Target, an N-acetyltransferase from Bacillaceae (possibly one domain of it): MLFAQSEEKIRIEAYTRHDNAMRKVFTRCNFQKEGYLRHSWENDDGTVDNSLIYAIIRKDWEQKTKTPVKIDGVPY

Starting nanobody: QVQLQESGGGLVQAGGSLRLSCAASEHLDSLNQTGWFRQAPGKEREFVAAILWFLGSTYYADSVKGRFTISRDNAKRTQYLQMSSLKPEDTAVYYCAANRRINLNFRPGNYAYWGQGTQVTVSS

Predicted starting complex, target first:
């Protein structure tokens, strides 16, 4: 469903407000949190908040694996 | 490039119903988020409804909750907006919108692909 075999899609990104309950749903669907994006969410009243980026890759979807997000292992 | 084409607009009396359709040039599962916006004369384009394809989650503007239903038929590459209990203030050009990414901030700037729009006119 997320990754049809006839598609070339290899990754799906999802953005949500940092406090949105969908964080649990994305996690349950094997998305992984890949970033906290400061001041990236404009509310309807013009104020700004933070967002999270979640992503799932085709490899993990098809193989039911959890490829690590290795941010802390990369210098700079 | 993804192409979107709306249909089903028209003139309807207040209290009536109308179903809008949006045909896509590719399978909807490659468009992980689709939705509808509308623009009344002199106003900015506003969010109406959205659907996440793989989760089936739906979202609605407060002004349409309980009256409008968004749905999809992937076999037909089509999303739908079923509108019920229509009011004159629902009069607008309705636009189908889509994106390959999921963004739960339902602003026009977060959708990459747009249809040309279909006019809905609700008479009193």
């Amino acid at each position: 469903m997320l990754f049809a075999q006839s598609e070339e899609k290899i990754r799906i990104e999802a953005y949500t407000r940092h406090d949105n309950a969908m964080r649990k749903v994305f996690t349950r669907c094997n998305f992984q949190k890949e970033g906290y994006l400061r001041h990236s969410w404009e509310n309807d009243d013009g104020t700004v908040d933070n967002s999270l980026i979640y992503a799932i890759i085709r490899k993990d979807w098809e193989q039911k694996t959890k490829t690590p997000v290795k941010i802390d292992g990369v210098p700079y | 490039q993804v192409q979107l084409q709306e249909s089903g607009g028209g003139l309807v009396q207040a209290g009536g119903s109308l179903r809008l359709s949006c045909a896509a040039s590719e399978h909807l599962d490659s468009l992980n988020q689709t939705g509808w916006f509308r623009q009344a004369p002199g106003k900015e384009r506003e969010f109406v409804a959205a659907i996440l394809w793989f989760l089936g989650s739906t979202y609605y503007a407060d002004s349409v909750k309980g009256r409008f239903t968004i749905s999809r038929d992937n076999a037909k590459r089509t999303q739908y907006l079923q509108m019920s209990s229509l009011k004159p203030e629902d009069t607008a050009v309705y636009y189908c919108a889509a994106n390959r990414r999921i963004n739960l901030n339902f602003r026009p700037g977060n959708y990459a692909y747009w249809g040309q729009g279909t006019q809905v006119t609700v008479s009193s």

Residues are numbered sequentially along each chain. All structures and outcomes here come from a model's predictions, and none from experiment.

At the start, the binder's CDR3 pairs backbone to backbone with the target strand at Glu13 and Tyr15, and reaches target Trp41, Glu42 and Asp44. CDR2 rests on a hydrophobic patch that includes target Leu2, Val25, Cys29 and Phe31, while CDR1 faces target Glu7, Lys9 and Ile12. Every mutation is in the binder, and each mutant is compared with the baseline, the best design so far.

## Mutant 1

What do D29E, Y59H and L104F do together? They are expected to reduce affinity. In CDR3, Phe104 keeps leucine's contacts and adds target Phe26, but binder Arg107 trades its hydrogen bonds to the target backbone for a salt bridge with Glu42. Glu29 remains near the like-charged target Glu7, and His59 loses tyrosine's faint touch on target Met22. No one mutation can be blamed.

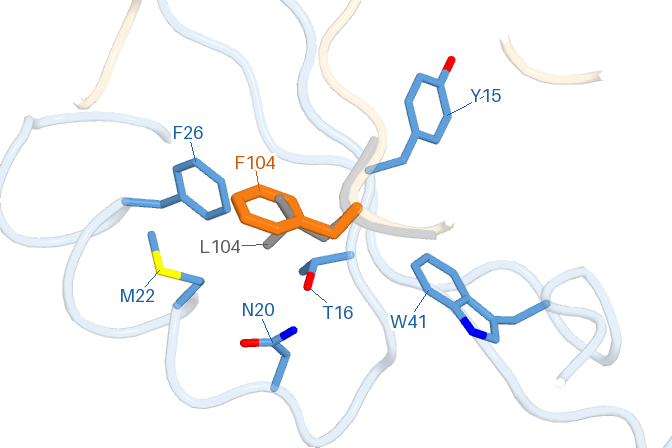
L104F near target Tyr15, Met22 and Phe26, with the old side chain gray, the new one orange and target residues blue. Throughout, dashed lines are the polar contacts of just the one model drawn; the description keeps to bonds found in a majority of the models.

## Mutant 2

How does L52Y fare with N103D? The predicted effect is strongly negative, and no reliable complex emerges. Binder Asn103 lay against target Tyr15, where a charge may be costly to bury. Alternatively, tyrosine may be too bulky at CDR2 position 52, where leucine only grazed target Met22.

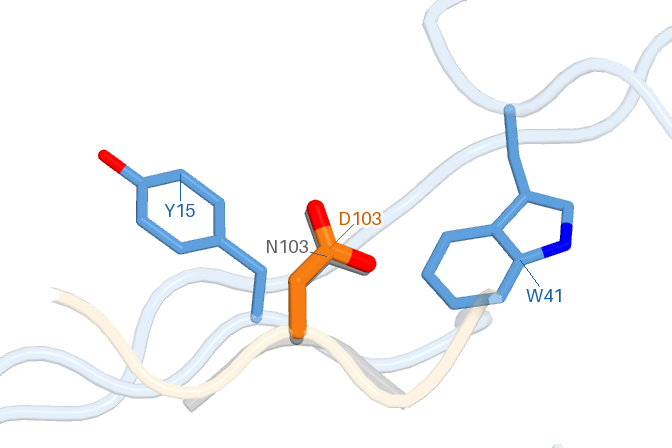
N103D with target Tyr15 and Trp41.

## Mutant 3

What follows from D29N, N32F and R107Y? Predicted affinity falls. Asn29 removes a repulsive charge but loses the backbone hydrogen bond to target Lys9. Phe32 gains packing on target Leu2 and Lys9, yet cannot hydrogen-bond as asparagine did. Tyr107 makes no lasting contact, forfeiting arginine's hydrogen bonds and salt bridge to target Asp44. The polar losses probably outweigh the packing.

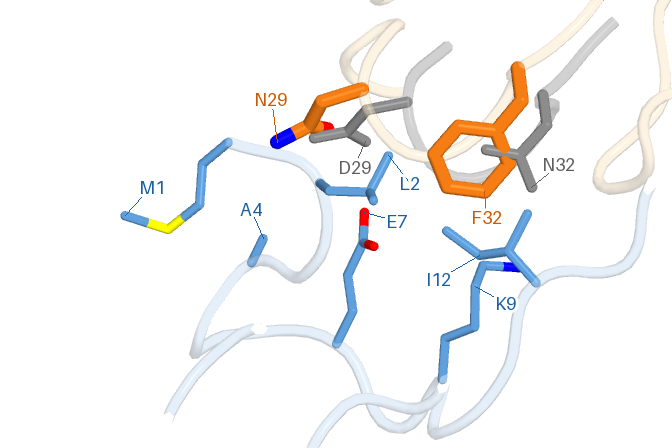
N32F and D29N with target Leu2, Glu7, Lys9 and Ile12.

## Mutant 4

And D29H with R101Y and R107M? The predicted effect is negative. His29 hydrogen-bonds to target Glu7, and Tyr101 extends its packing from target Glu13 to Tyr15. Uncharged Met107, however, merely brushes target Glu42, so losing arginine's hold on this acidic region is a plausible cause.

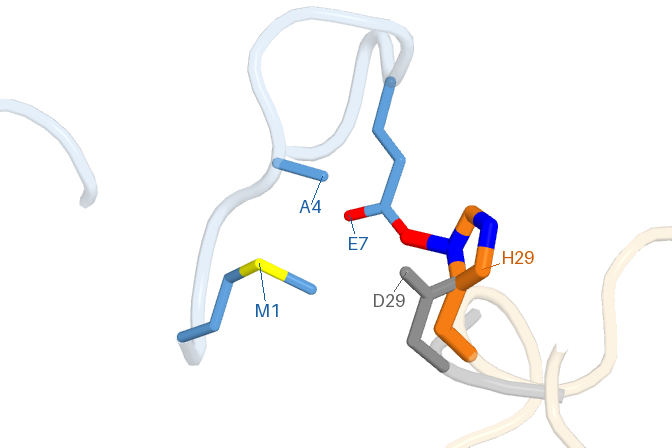
D29H near target Glu7.

## Mutant 5

What about D29T and I102V? This pair is expected to reduce affinity. Thr29 sheds the repulsion with target Glu7, keeps the backbone bond to Lys9 and packs against Gln5. Val102 preserves isoleucine's strand pairing and contact with target Ala14. These contacts do not explain the decline.

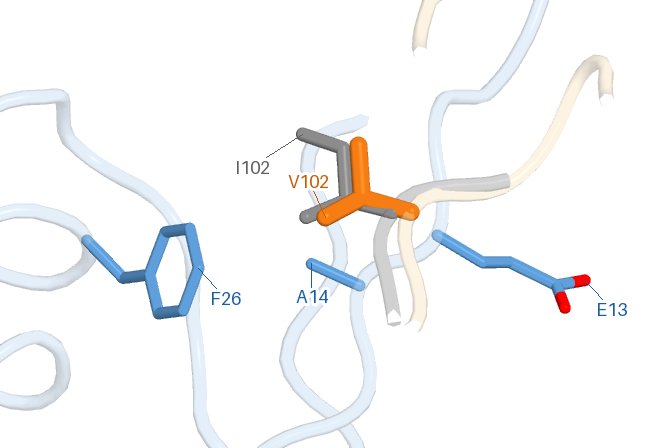
I102V with target Glu13, Ala14 and Phe26.

## Mutant 6

What does W53K do in CDR2? Predicted affinity is essentially unchanged, so the baseline stays. Tryptophan hardly reached target Met1, whereas lysine bonds to the backbone of Met1 and Leu2 and forms a salt bridge with Glu7. It also approaches the positive target Lys9, and binder Arg107 loses its hydrogen bonds to the target backbone. Gains and losses may cancel.

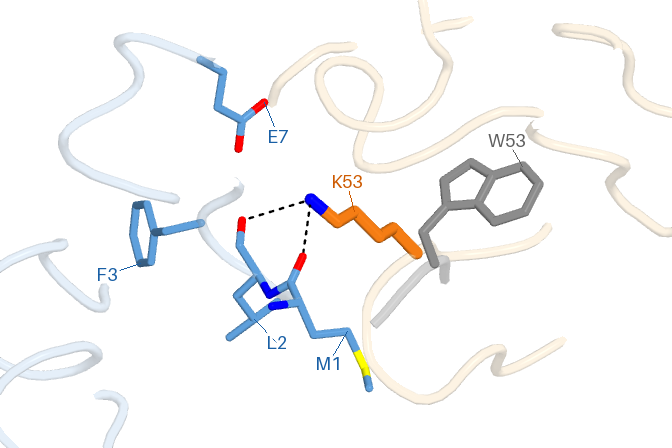
W53K with target Met1, Leu2 and Glu7.

## Mutant 7

How do Y59G and N103R fare? They are expected to reduce affinity sharply, and the binder cannot be placed with confidence. Both charges tried at binder position 103 have now accompanied a collapse, suggesting that the spot against target Tyr15 suits a small neutral residue. Neither was tried alone, though, and glycine at 59 could loosen CDR2.

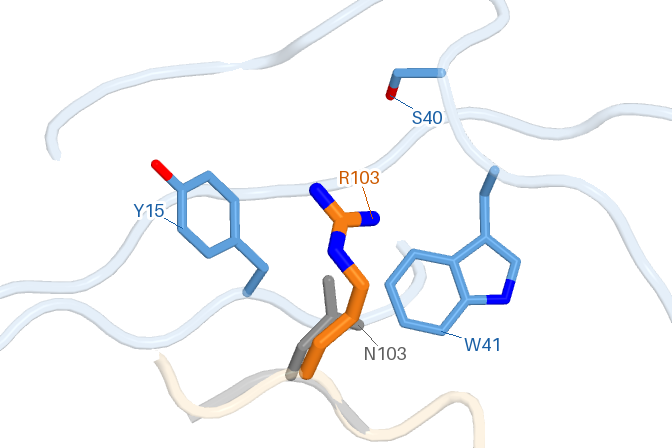
N103R with target Tyr15 and Trp41.

## Mutant 8

What happens with F54W? The predicted effect is neutral, and it is not kept. Tryptophan retains phenylalanine's packing on target Leu2, Cys29 and Phe31 and adds Phe26, while binder Arg101 slips off target Glu13. The hydrophobic patch seems to accept either ring.

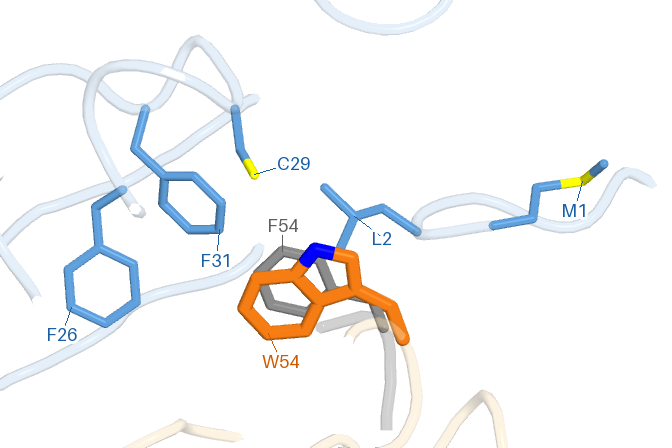
F54W among target Leu2, Phe26, Cys29 and Phe31.

## Mutant 9

What does I102V do alone? Affinity is expected to hold steady, and the baseline stands. Pairing with target Glu13 and Tyr15 uses backbone atoms, and the smaller valine still reaches Ala14. This points to D29T, or the combination, as the trouble in mutant 5.

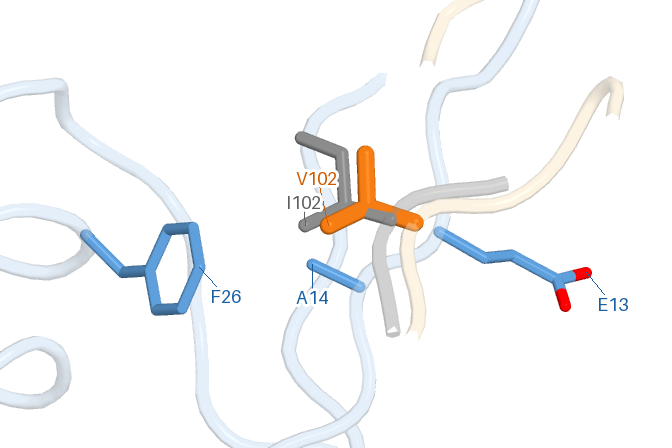
I102V beside target Glu13, Ala14 and Phe26.

## Mutant 10

What comes of D29E with S30D? Predicted affinity stays about the same, and neither is kept. Glu29 behaves like aspartate, while Asp30 replaces a serine without steady contact and puts another negative charge near target Glu7. The contacts do not show why this goes unpenalized.

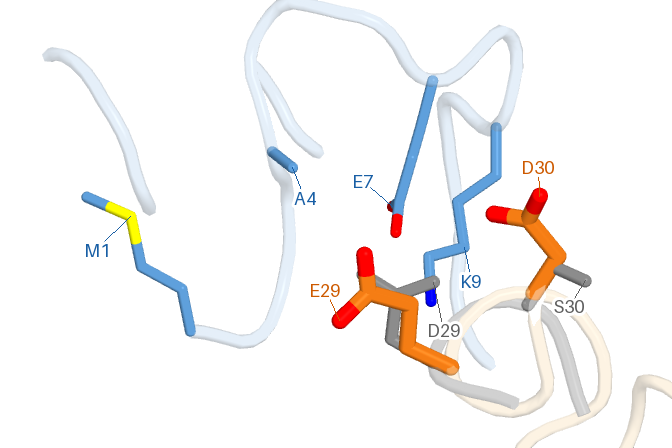
D29E and S30D near target Glu7 and Lys9.

## Mutant 11

How do D29N, N32E and S57K combine? They are expected to enhance affinity, and this becomes the baseline. Asn29 turns repulsion from target Glu7 into a hydrogen bond. Glu32 replaces a hydrogen bond to target Lys9 with a salt bridge and still packs on Ile12. Lys57 reaches target Met22, which serine did not. CDR1's charges now complement the target's, though the credit cannot be divided.

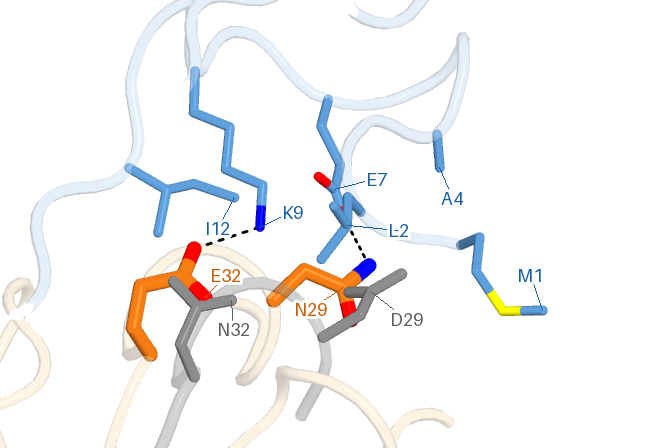
D29N and N32E with target Glu7, Lys9 and Ile12.

## Mutant 12

What about Y59K, I102V and N105D? The predicted effect is severely negative, leaving no trustworthy complex. Binder Asn105 packed on target Trp41 and bonded to the backbone of Glu42, and aspartate may be repelled in this acidic neighborhood. Val102 was tolerated earlier, but Lys59 remains a suspect, since every mutant replacing binder Tyr59 has declined.

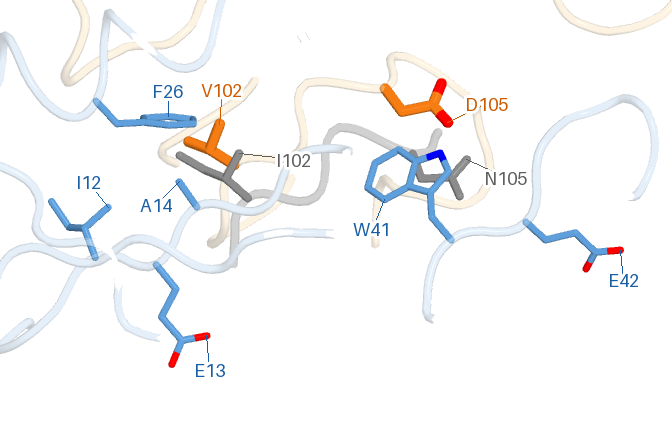
I102V and N105D with target Ala14, Trp41 and Glu42.

## Mutant 13

What is the effect of R107Q? It is expected to reduce affinity. Glutamine hydrogen-bonds to the backbone of target Glu42, but loses arginine's packing there and its salt bridge to Asp44. Alongside the tyrosine and methionine results, this single mutation suggests that a long, positive side chain matters here.

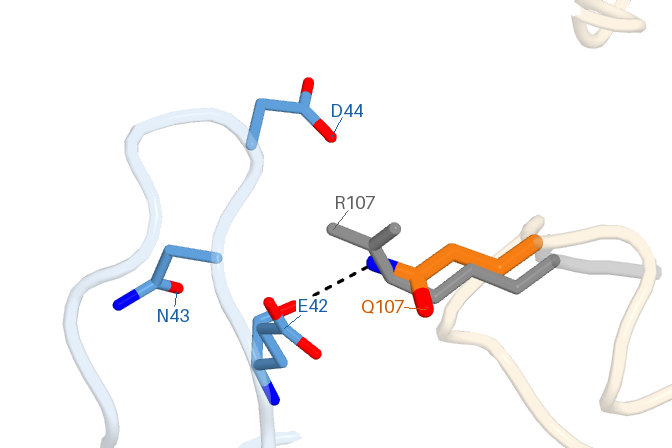
R107Q with target Glu42, Asn43 and Asp44.

## Mutant 14

What does W53K do on the current baseline? The predicted effect is positive, and it is carried forward. Tryptophan only skimmed target Met1 and Lys9, while lysine bonds to the backbone of Leu2 and pairs with Glu7. Unlike in mutant 6, no contacts are lost elsewhere. Binder Glu32 may also now soften the repulsion from target Lys9.

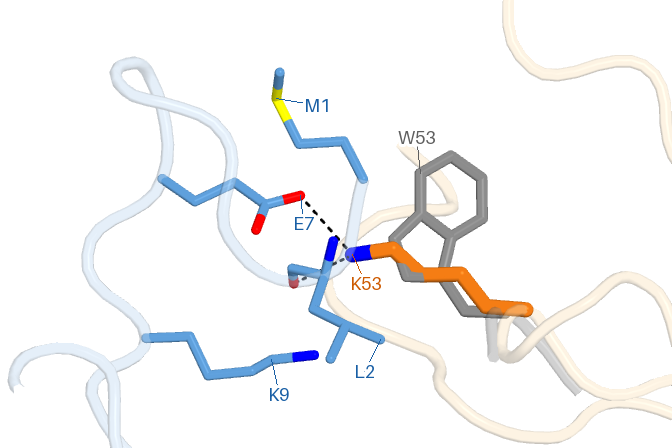
W53K with target Leu2, Glu7 and Lys9.

## Mutant 15

How do R101K and N105H fare? They are expected to enhance affinity, and both join the baseline. Lys101 keeps the salt bridge that arginine had by now formed with target Glu13. His105 keeps asparagine's contacts with target Trp41 and Glu42. Nearby, binder Leu104 gains target Thr16, and binder Arg107 swaps a salt bridge with Glu42 for a bond to its backbone. CDR3 may settle better, but the contacts give no clear cause.

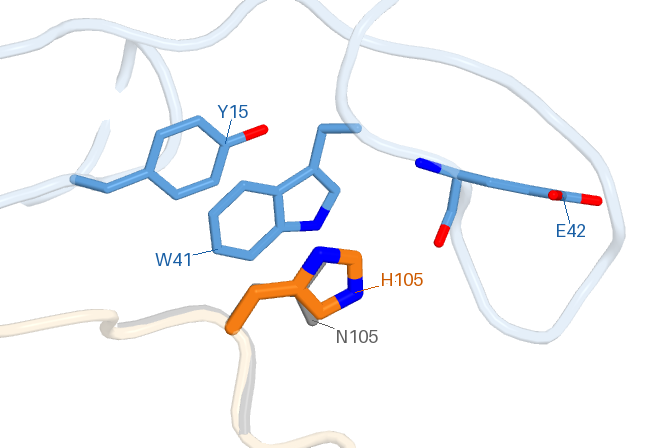
N105H with target Tyr15, Trp41 and Glu42.

## Mutant 16

What does E32V do? Its predicted effect is negative. Valine still packs on target Ile12 but cannot form glutamate's salt bridge with Lys9. As with phenylalanine earlier, a hydrophobic side chain seems a poor substitute for a polar partner to that lysine.

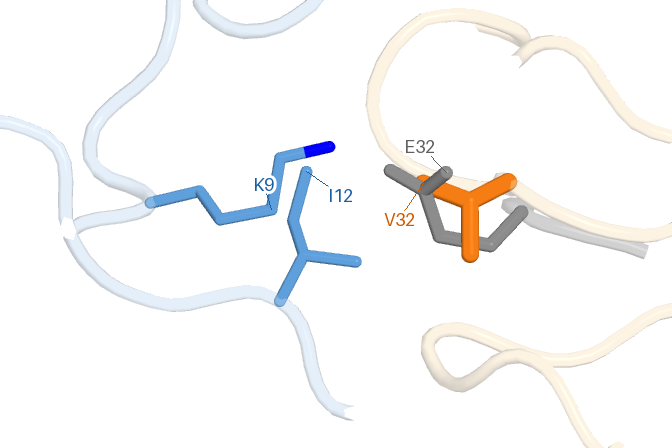
E32V with target Lys9 and Ile12.

## Mutant 17

What follows from N29K, K101N and H105M? Predicted affinity drops. Lys29 loses asparagine's contact with target Glu7 despite its complementary charge. Asn101 exchanges the salt bridge with target Glu13 for a bond to its backbone. Met105 still packs on target Trp41 but loses the hydrogen bond to Glu42. Any of these losses could contribute.

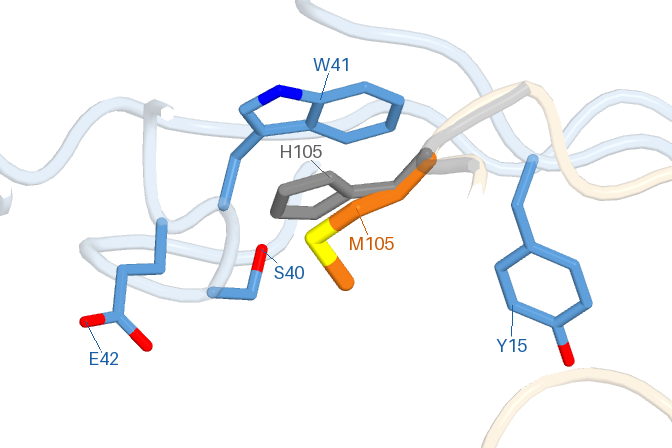
H105M with target Trp41 and Glu42.

## What the target wants

The best design is mutant 15, carrying D29N, N32E, W53K, S57K, R101K and N105H. Its interface is confidently modelled, and its predicted affinity is far above that of the start.

Final sequence: QVQLQESGGGLVQAGGSLRLSCAASEHLNSLEQTGWFRQAPGKEREFVAAILKFLGKTYYADSVKGRFTISRDNAKRTQYLQMSSLKPEDTAVYYCAANRKINLHFRPGNYAYWGQGTQVTVSS

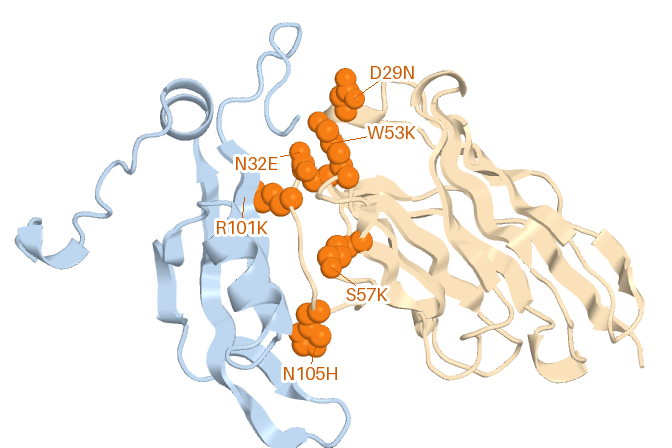
The whole final complex, with the target pale blue, the binder pale orange and side chains that differ from the start as orange spheres.

The predictions favor a hydrophobic core bordered by matched charges. In CDR3, binder Ile102 (or valine) and Leu104 pair with the target strand, with neutral Asn103 against target Tyr15. In CDR2, an aromatic ring at 54 covers the hydrophobic patch, and Lys57 rests on target Met22.

Around this core, the predictions favor binder Arg107 for target Asp44, Glu32 for target Lys9, and Lys53 with neutral Asn29 for target Glu7. They also favor a positive residue at 101 for target Glu13, and a residue at 105, such as histidine, that both packs on target Trp41 and hydrogen-bonds to Glu42.

They disfavor uncharged residues at 107 and hydrophobic ones at 32. Charges at 103, aspartate at 105, tyrosine at 52 and replacing Tyr59 also look risky, although each was tried only in combination.